# A nanobody at the helix and strand of an RNA-binding protein

A leucine on a helix, next to a lysine and within reach of a β-strand, marks this site on an RNA-binding protein from the Terrabacteria group. The binder is a 121-residue nanobody. Every structure and effect described here comes from computation, and none from measurement.

Target, possibly one domain of the protein: MIKLEIDTPYITLQQALKLSGIIGSGGSAKAILQQNLVLVNDIPEQRRGRKLIPGDQVIVFDETLLIEKSNHEH

Starting nanobody: EVQLVESGGGLVQAGGSLRLSCAASGRTSSIYAMGWFRQAPGKERTFVARILWDSGSIYYADSVKGRFTISRDNAKNTVYLQMNSLKPEDTAIYYCAALILSRTGTLSLYWGQGTQVTVSS

Co-folded model of the target and the binder:
Amino acid sequence: MIKLEIDTPYITLQQALKLSGIIGSGGSAKAILQQNLVLVNDIPEQRRGRKLIPGDQVIVFDETLLIEKSNHEH
Amino acid sequence: EVQLVESGGGLVQAGGSLRLSCAASGRTSSIYAMGWFRQAPGKERTFVARILWDSGSIYYADSVKGRFTISRDNAKNTVYLQMNSLKPEDTAIYYCAALILSRTGTLSLYWGQGTQVTVSS
Repeated sequence: MIKLEIDTPYITLQQALKLSGIIGSGGSAKAILQQNLVLVNDIPEQRRGRKLIPGDQVIVFDETLLIEKSNHEH
Repeated sequence: EVQLVESGGGLVQAGGSLRLSCAASGRTSSIYAMGWFRQAPGKERTFVARILWDSGSIYYADSVKGRFTISRDNAKNTVYLQMNSLKPEDTAIYYCAALILSRTGTLSLYWGQGTQVTVSS
């Protein structure tokens, strides 16, 4: 499980997947999303622009990504 | 905490080139990845390129592949984006992003302030 802290109101699904490298050079994010292989809060998500907020969970392949709110005192 | 400072944006004619820089400062204990996104007026912020810090693995959006080159300077905690053969559709605010890995395994996402790139025909 990967915890991703953000200090913005949201991050889009594309931003999270592309920047983290979960969807690496081996696959297109569009194709993976269109095949219902990505779940947001246990529901298939096909929109790369889906806004993820703190508390949201993304499941893709064997990876789980948990979106968390950043603490300013880090 | 981490601050990202972008530079290198500006106005350029189509076919021209610009080089963007983004320096990470502050508590940069372990950079996991850095990259670039862009946002045109009225559009969503979209992926441009990223580099994984340890492996150097690079990935580009299809729309910039062959024209843009991402690179890094590990000693300066800096990522670069060389933009060649610029087109009017490349006009956007370009944002630097970084994932910083804590010693507990949490990735923290930071964004820069953005730098405007304007490509005139």

Numbering is sequential along each chain rather than by an antibody scheme. The leucine is target L19, initially touched by nanobody F37, R50 and L99. The nanobody's CDR3 loop pairs its backbone with the target strand at K3 and E5. Each mutant is made from the best design so far and compared with it.

## The loops around the target helix

L109→F, in CDR3, is predicted to improve binding. The leucine lies against target I6 and I11, while the phenylalanine reaches L4, Q15 and L19 and keeps the backbone hydrogen bond to E5. The larger ring probably fills the greasy space between strand and helix better. Nanobody A33 also meets target L19, though nanobody Y32 loses its hydrogen bond to the target S20 backbone. The change is kept.

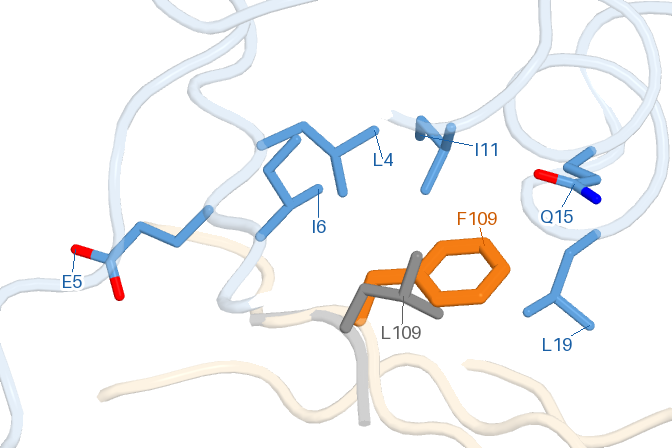
L109→F near target L4, I11, Q15 and L19, with the old side chain gray, the new one orange and target residues blue. Throughout, dashed lines are the polar contacts of just the one model drawn; the discussion ignores those that don't recur across predictions.

With L52→F in CDR2, predicted affinity falls sharply. The leucine only grazes target L19, S20 and G21, and the mutant has no reliably modelled complex. There may be too little room for a rigid ring here, so L52 stays.

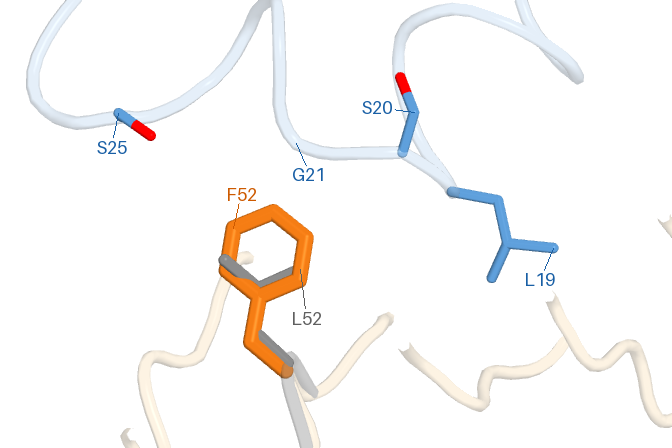
L52→F, laid onto the earlier design's pose, beside target L19, S20 and G21.

The CDR3 mutant L101→R is predicted to bind more tightly and becomes the best design so far. Neither side chain holds a lasting contact with the target, so any effect is presumably indirect. Nanobody Y32 regains its bond to target S20 and nanobody L99 reaches target L4, but the contacts do not show why.

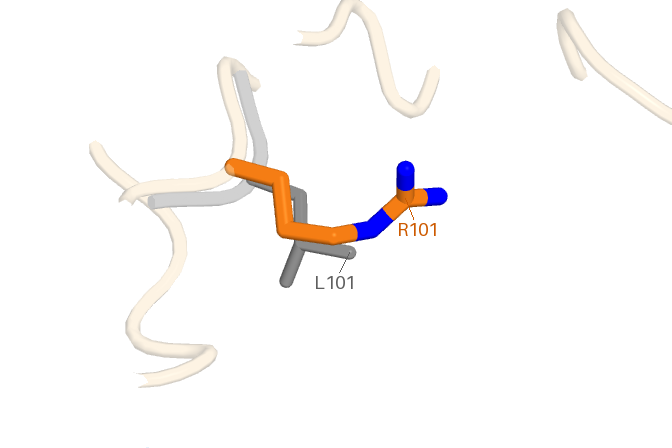
L101→R, with no target residue close enough to draw.

## CDR2 along target K18 to G27

Y59→W is predicted to impair binding and is dropped. The tyrosine rests on target K18 and S25 and hydrogen-bonds to the G27 backbone. Tryptophan spreads over I23 and G24 as well, but without that bond. Extra bulk seems to suit this glycine-rich stretch poorly, even though it touches more of it.

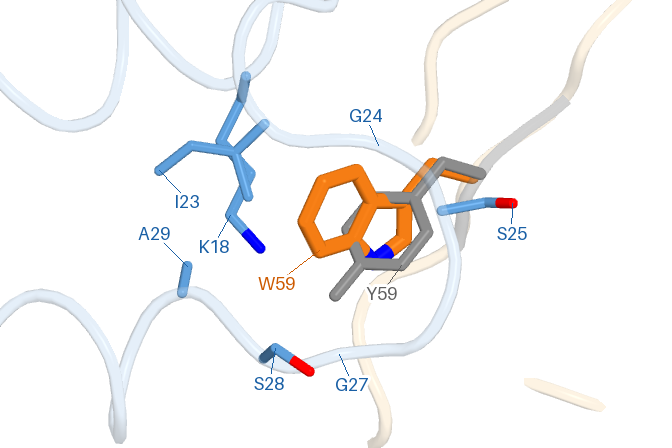
Y59→W beside target K18, I23, G24, S25 and G27.

Predicted binding is far weaker with R50→I, and the arginine is retained. R50 hydrogen-bonds to the backbone of target K18 and lies along K18 and L19. Isoleucine is shorter and has no side-chain donor, which may be why no convincing binding arrangement emerges.

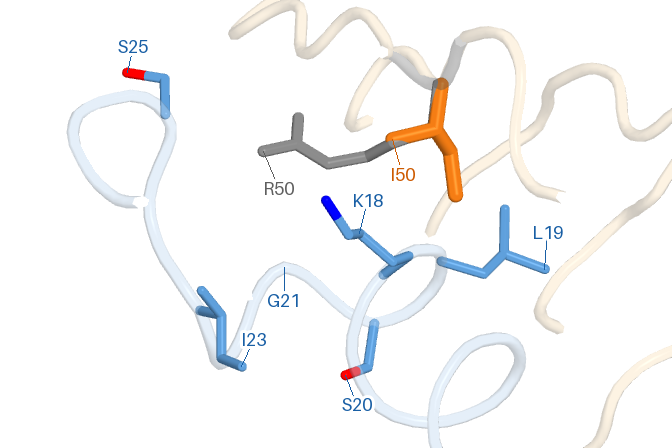
R50→I, laid onto the earlier design's pose, near target K18 and L19.

L52→T lowers predicted affinity and is set aside. Threonine gives up the leucine's light touch on target L19 to G21, and nanobody A33 loses contact with target L19. Taken with the phenylalanine result, this suggests that a medium-sized hydrophobic side chain fits best.

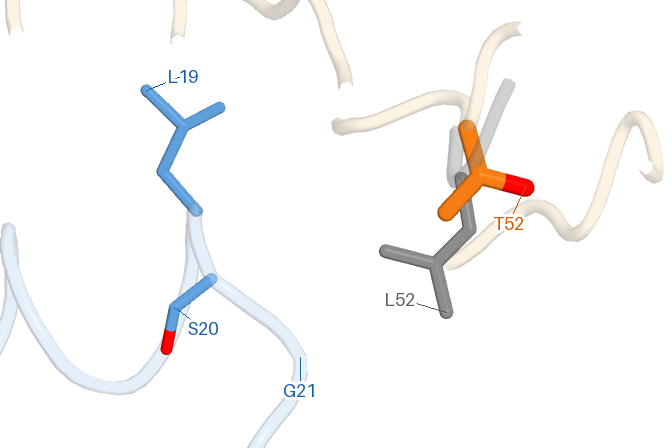
L52→T beside target L19, S20 and G21.

## The strand edge and the end of the helix

The CDR3 mutant S108→Y is predicted to bind more weakly, so serine stays. Its hydrogen bond to target E5 gives way to a ring that merely leans on the glutamate. A bulky aromatic group is probably a poor partner for this charged edge.

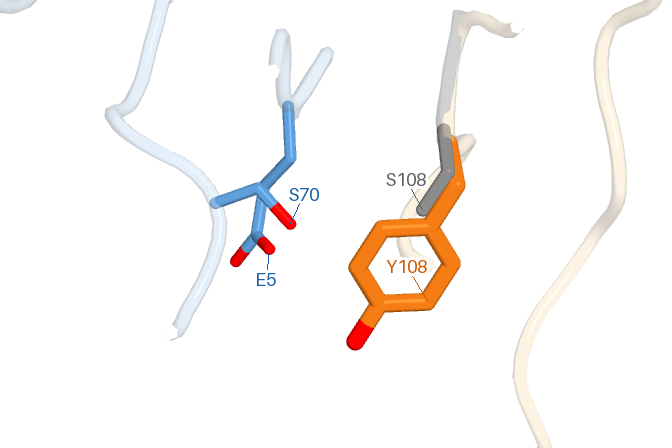
S108→Y near target E5 and S70.

R50→Y, back in CDR2, is predicted to impair binding severely and is discarded. No dependable complex replaces the one in which arginine bonds to the target K18 backbone. Tyrosine can donate a hydrogen bond, but its stiff ring presumably cannot place the donor where the flexible arginine does.

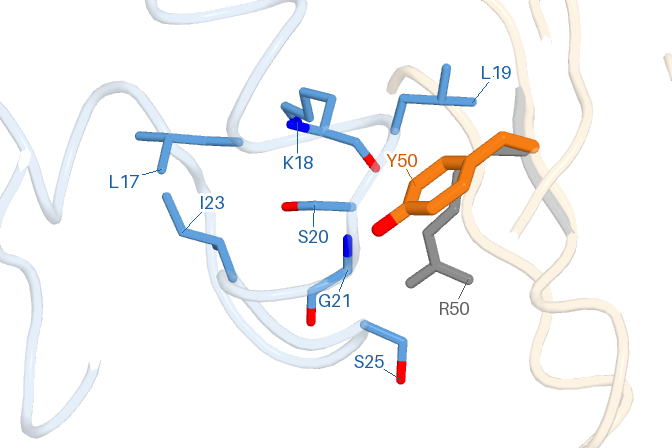
R50→Y, laid onto the earlier design's pose, near target K18, L19 and S20.

Predicted affinity drops steeply with Y32→V in CDR1, and Y32 remains. The tyrosine covers target S20 and hydrogen-bonds to its backbone, whereas the valine mutant cannot be placed with confidence. That bond disappeared with L109→F while the prediction improved, so the ring's size and reach probably matter too.

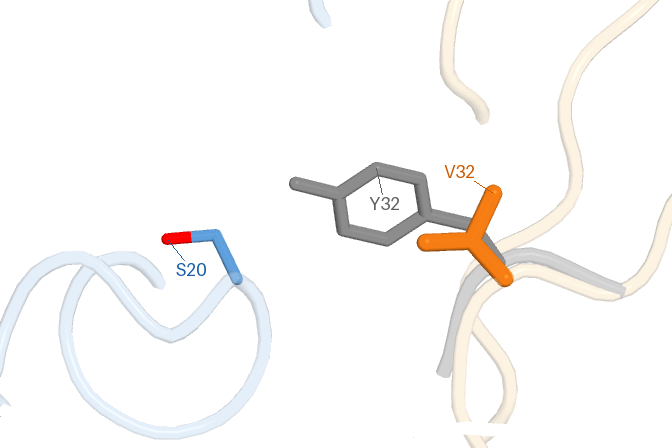
Y32→V beside target S20.

## The two ends of CDR3

For A97→S, predicted binding is weaker, and the change is not kept. Alanine just brushes target L19. Serine makes no consistent contact, and the nanobody sits differently on the target. A hydroxyl may be unwelcome beside the leucine, although the altered pose makes the cause hard to isolate.

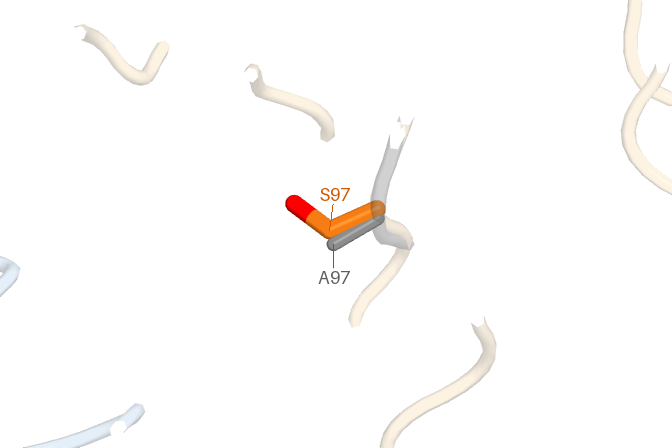
A97→S with the old binder laid onto the new pose and no target residue close enough to draw.

The reversal F109→L, now with R101 present, is predicted to impair binding. The phenylalanine spans target L4, I11, Q15 and L19, while leucine retreats to I6 and I11, and nanobody A33 lets go of target L19. Both residues keep the backbone bond to target E5, which points to side-chain filling as the difference. F109 stays.

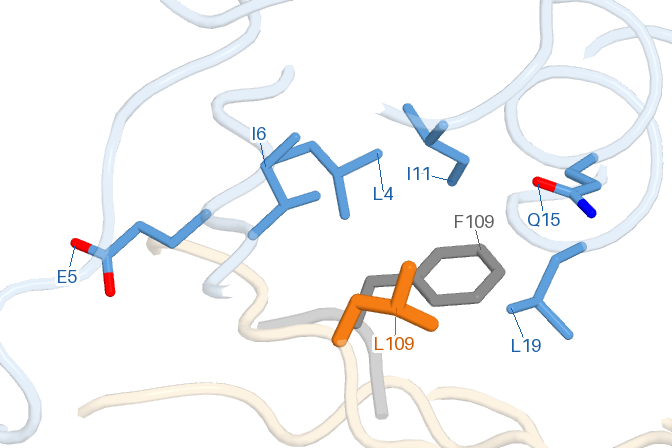
F109→L among target L4, I6, I11, Q15 and L19.

## CDR2 and the polar rim

Predicted affinity rises with Y59→S in CDR2, making this the best design so far. Serine surrenders the tyrosine's contacts with target S25 and G27 and only skims K18. Elsewhere, nanobody framework residue E44 gains a hydrogen bond to target Y10 and contact with T12. Since tryptophan goes the other way, removing bulk may let the whole nanobody settle more favorably.

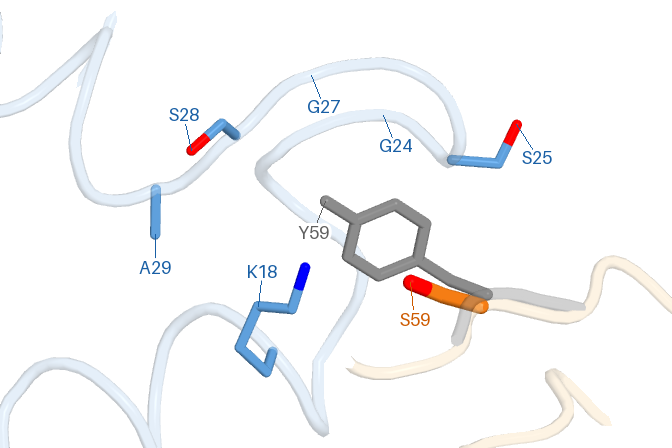
Y59→S near target K18, S25 and G27.

The mutant R50→W is predicted to bind much more weakly and is not carried forward. As with isoleucine and tyrosine, the modelled complex becomes unreliable. Neither a branched nor an aromatic side chain seems able to reproduce arginine's reach past target L19 to the K18 backbone.

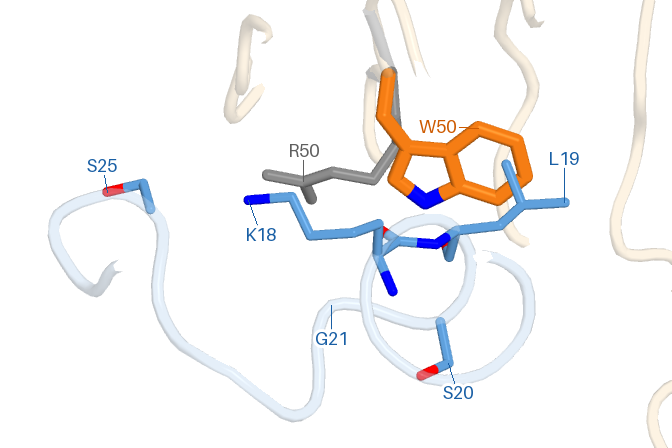
R50→W, laid onto the earlier design's pose, near target K18 and L19.

S108→K, in CDR3, leaves predicted binding about the same, so S108 is retained. Lysine trades the hydrogen bond to target E5 for simple contact, a salt bridge with D7 and a hydrogen bond to S70. Nanobody S59 and T106 gain bonds to target K18 and E5 respectively, while nanobody Y110 leaves target H72. Unlike tyrosine, lysine finds new polar partners, which may offset the losses.

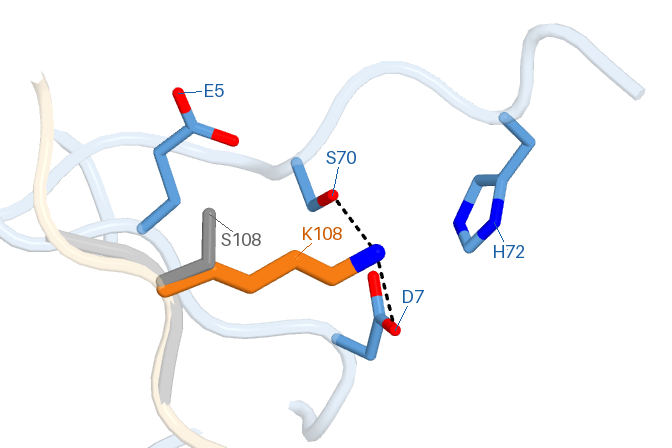
S108→K near target E5, D7, S70 and H72.

Predicted affinity hardly moves with S59→D, and serine stays. Aspartate turns a glancing contact with target K18 into a salt bridge, while nanobody Y110 again loses target H72. Charge pairs at a surface compete with water and often add little, so small size may matter more here than charge.

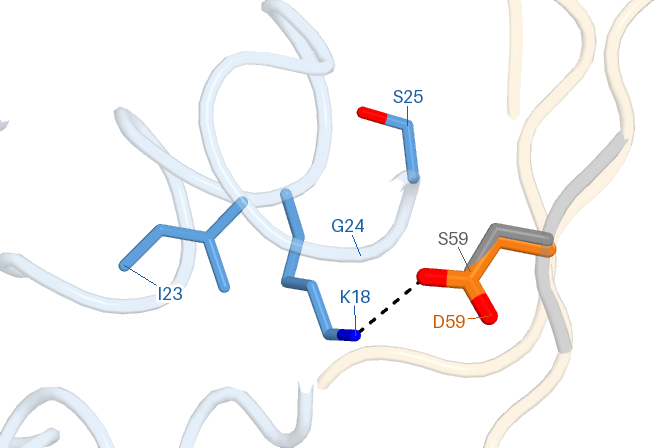
S59→D near target K18 and S25.

Y110→H in CDR3 makes no appreciable difference to predicted binding and is not adopted. The tyrosine touches and hydrogen-bonds to target H72, whereas histidine has no persistent partner. Nanobody L99 also loses target L4, and nanobody S108 loses its bond to target E5. These contacts appear dispensable, at least in this mutant.

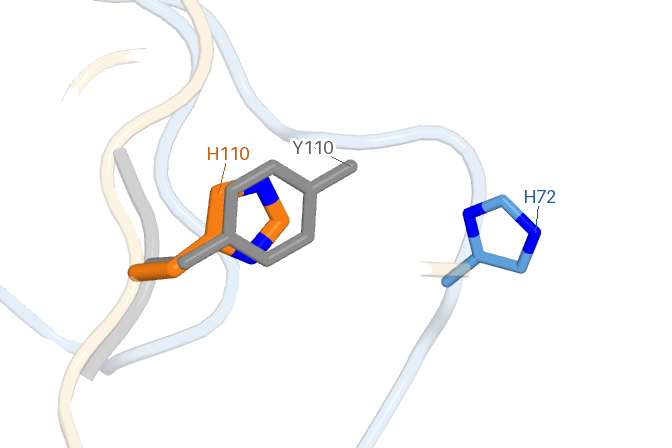
Y110→H beside target H72.

## The assembled interface

The best design overall carries Y59→S/L101→R/L109→F. It is predicted to bind far more tightly than the starting nanobody, with a confidently modelled interface.

Final nanobody: EVQLVESGGGLVQAGGSLRLSCAASGRTSSIYAMGWFRQAPGKERTFVARILWDSGSISYADSVKGRFTISRDNAKNTVYLQMNSLKPEDTAIYYCAALIRSRTGTLSFYWGQGTQVTVSS

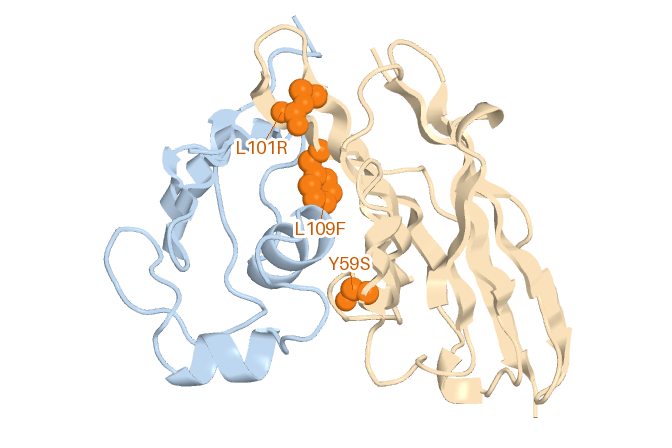
The final complex, with the target pale blue, the binder pale orange and the side chains that differ from the start as orange spheres.

## What this target wants from a binder

The predictions favor a binder that grips the helix around target L19 while pairing with the neighboring strand. On the nanobody, that means phenylalanine at 109 to fill the space between target L4, I11, Q15 and L19, arginine at 50 to reach the target K18 backbone, and tyrosine at 32 over target S20. Nanobody L107 and F109 supply the backbone pairing, and framework F37, F47 and W111 line the helix, although L107 and these framework residues remain untested.

Around that core, the predictions favor leucine at nanobody position 52, alanine at 97, a small side chain such as serine or aspartate at 59, and serine or lysine at 108. Arginine is preferred to leucine at 101, for reasons the contacts leave open.

They argue against replacing nanobody R50, shrinking Y32 or F109, adding aromatic bulk at 52, 59 or 108, and putting a hydroxyl at 52 or 97. New salt bridges at the rim bring no predicted gain, and contact with target H72 appears optional.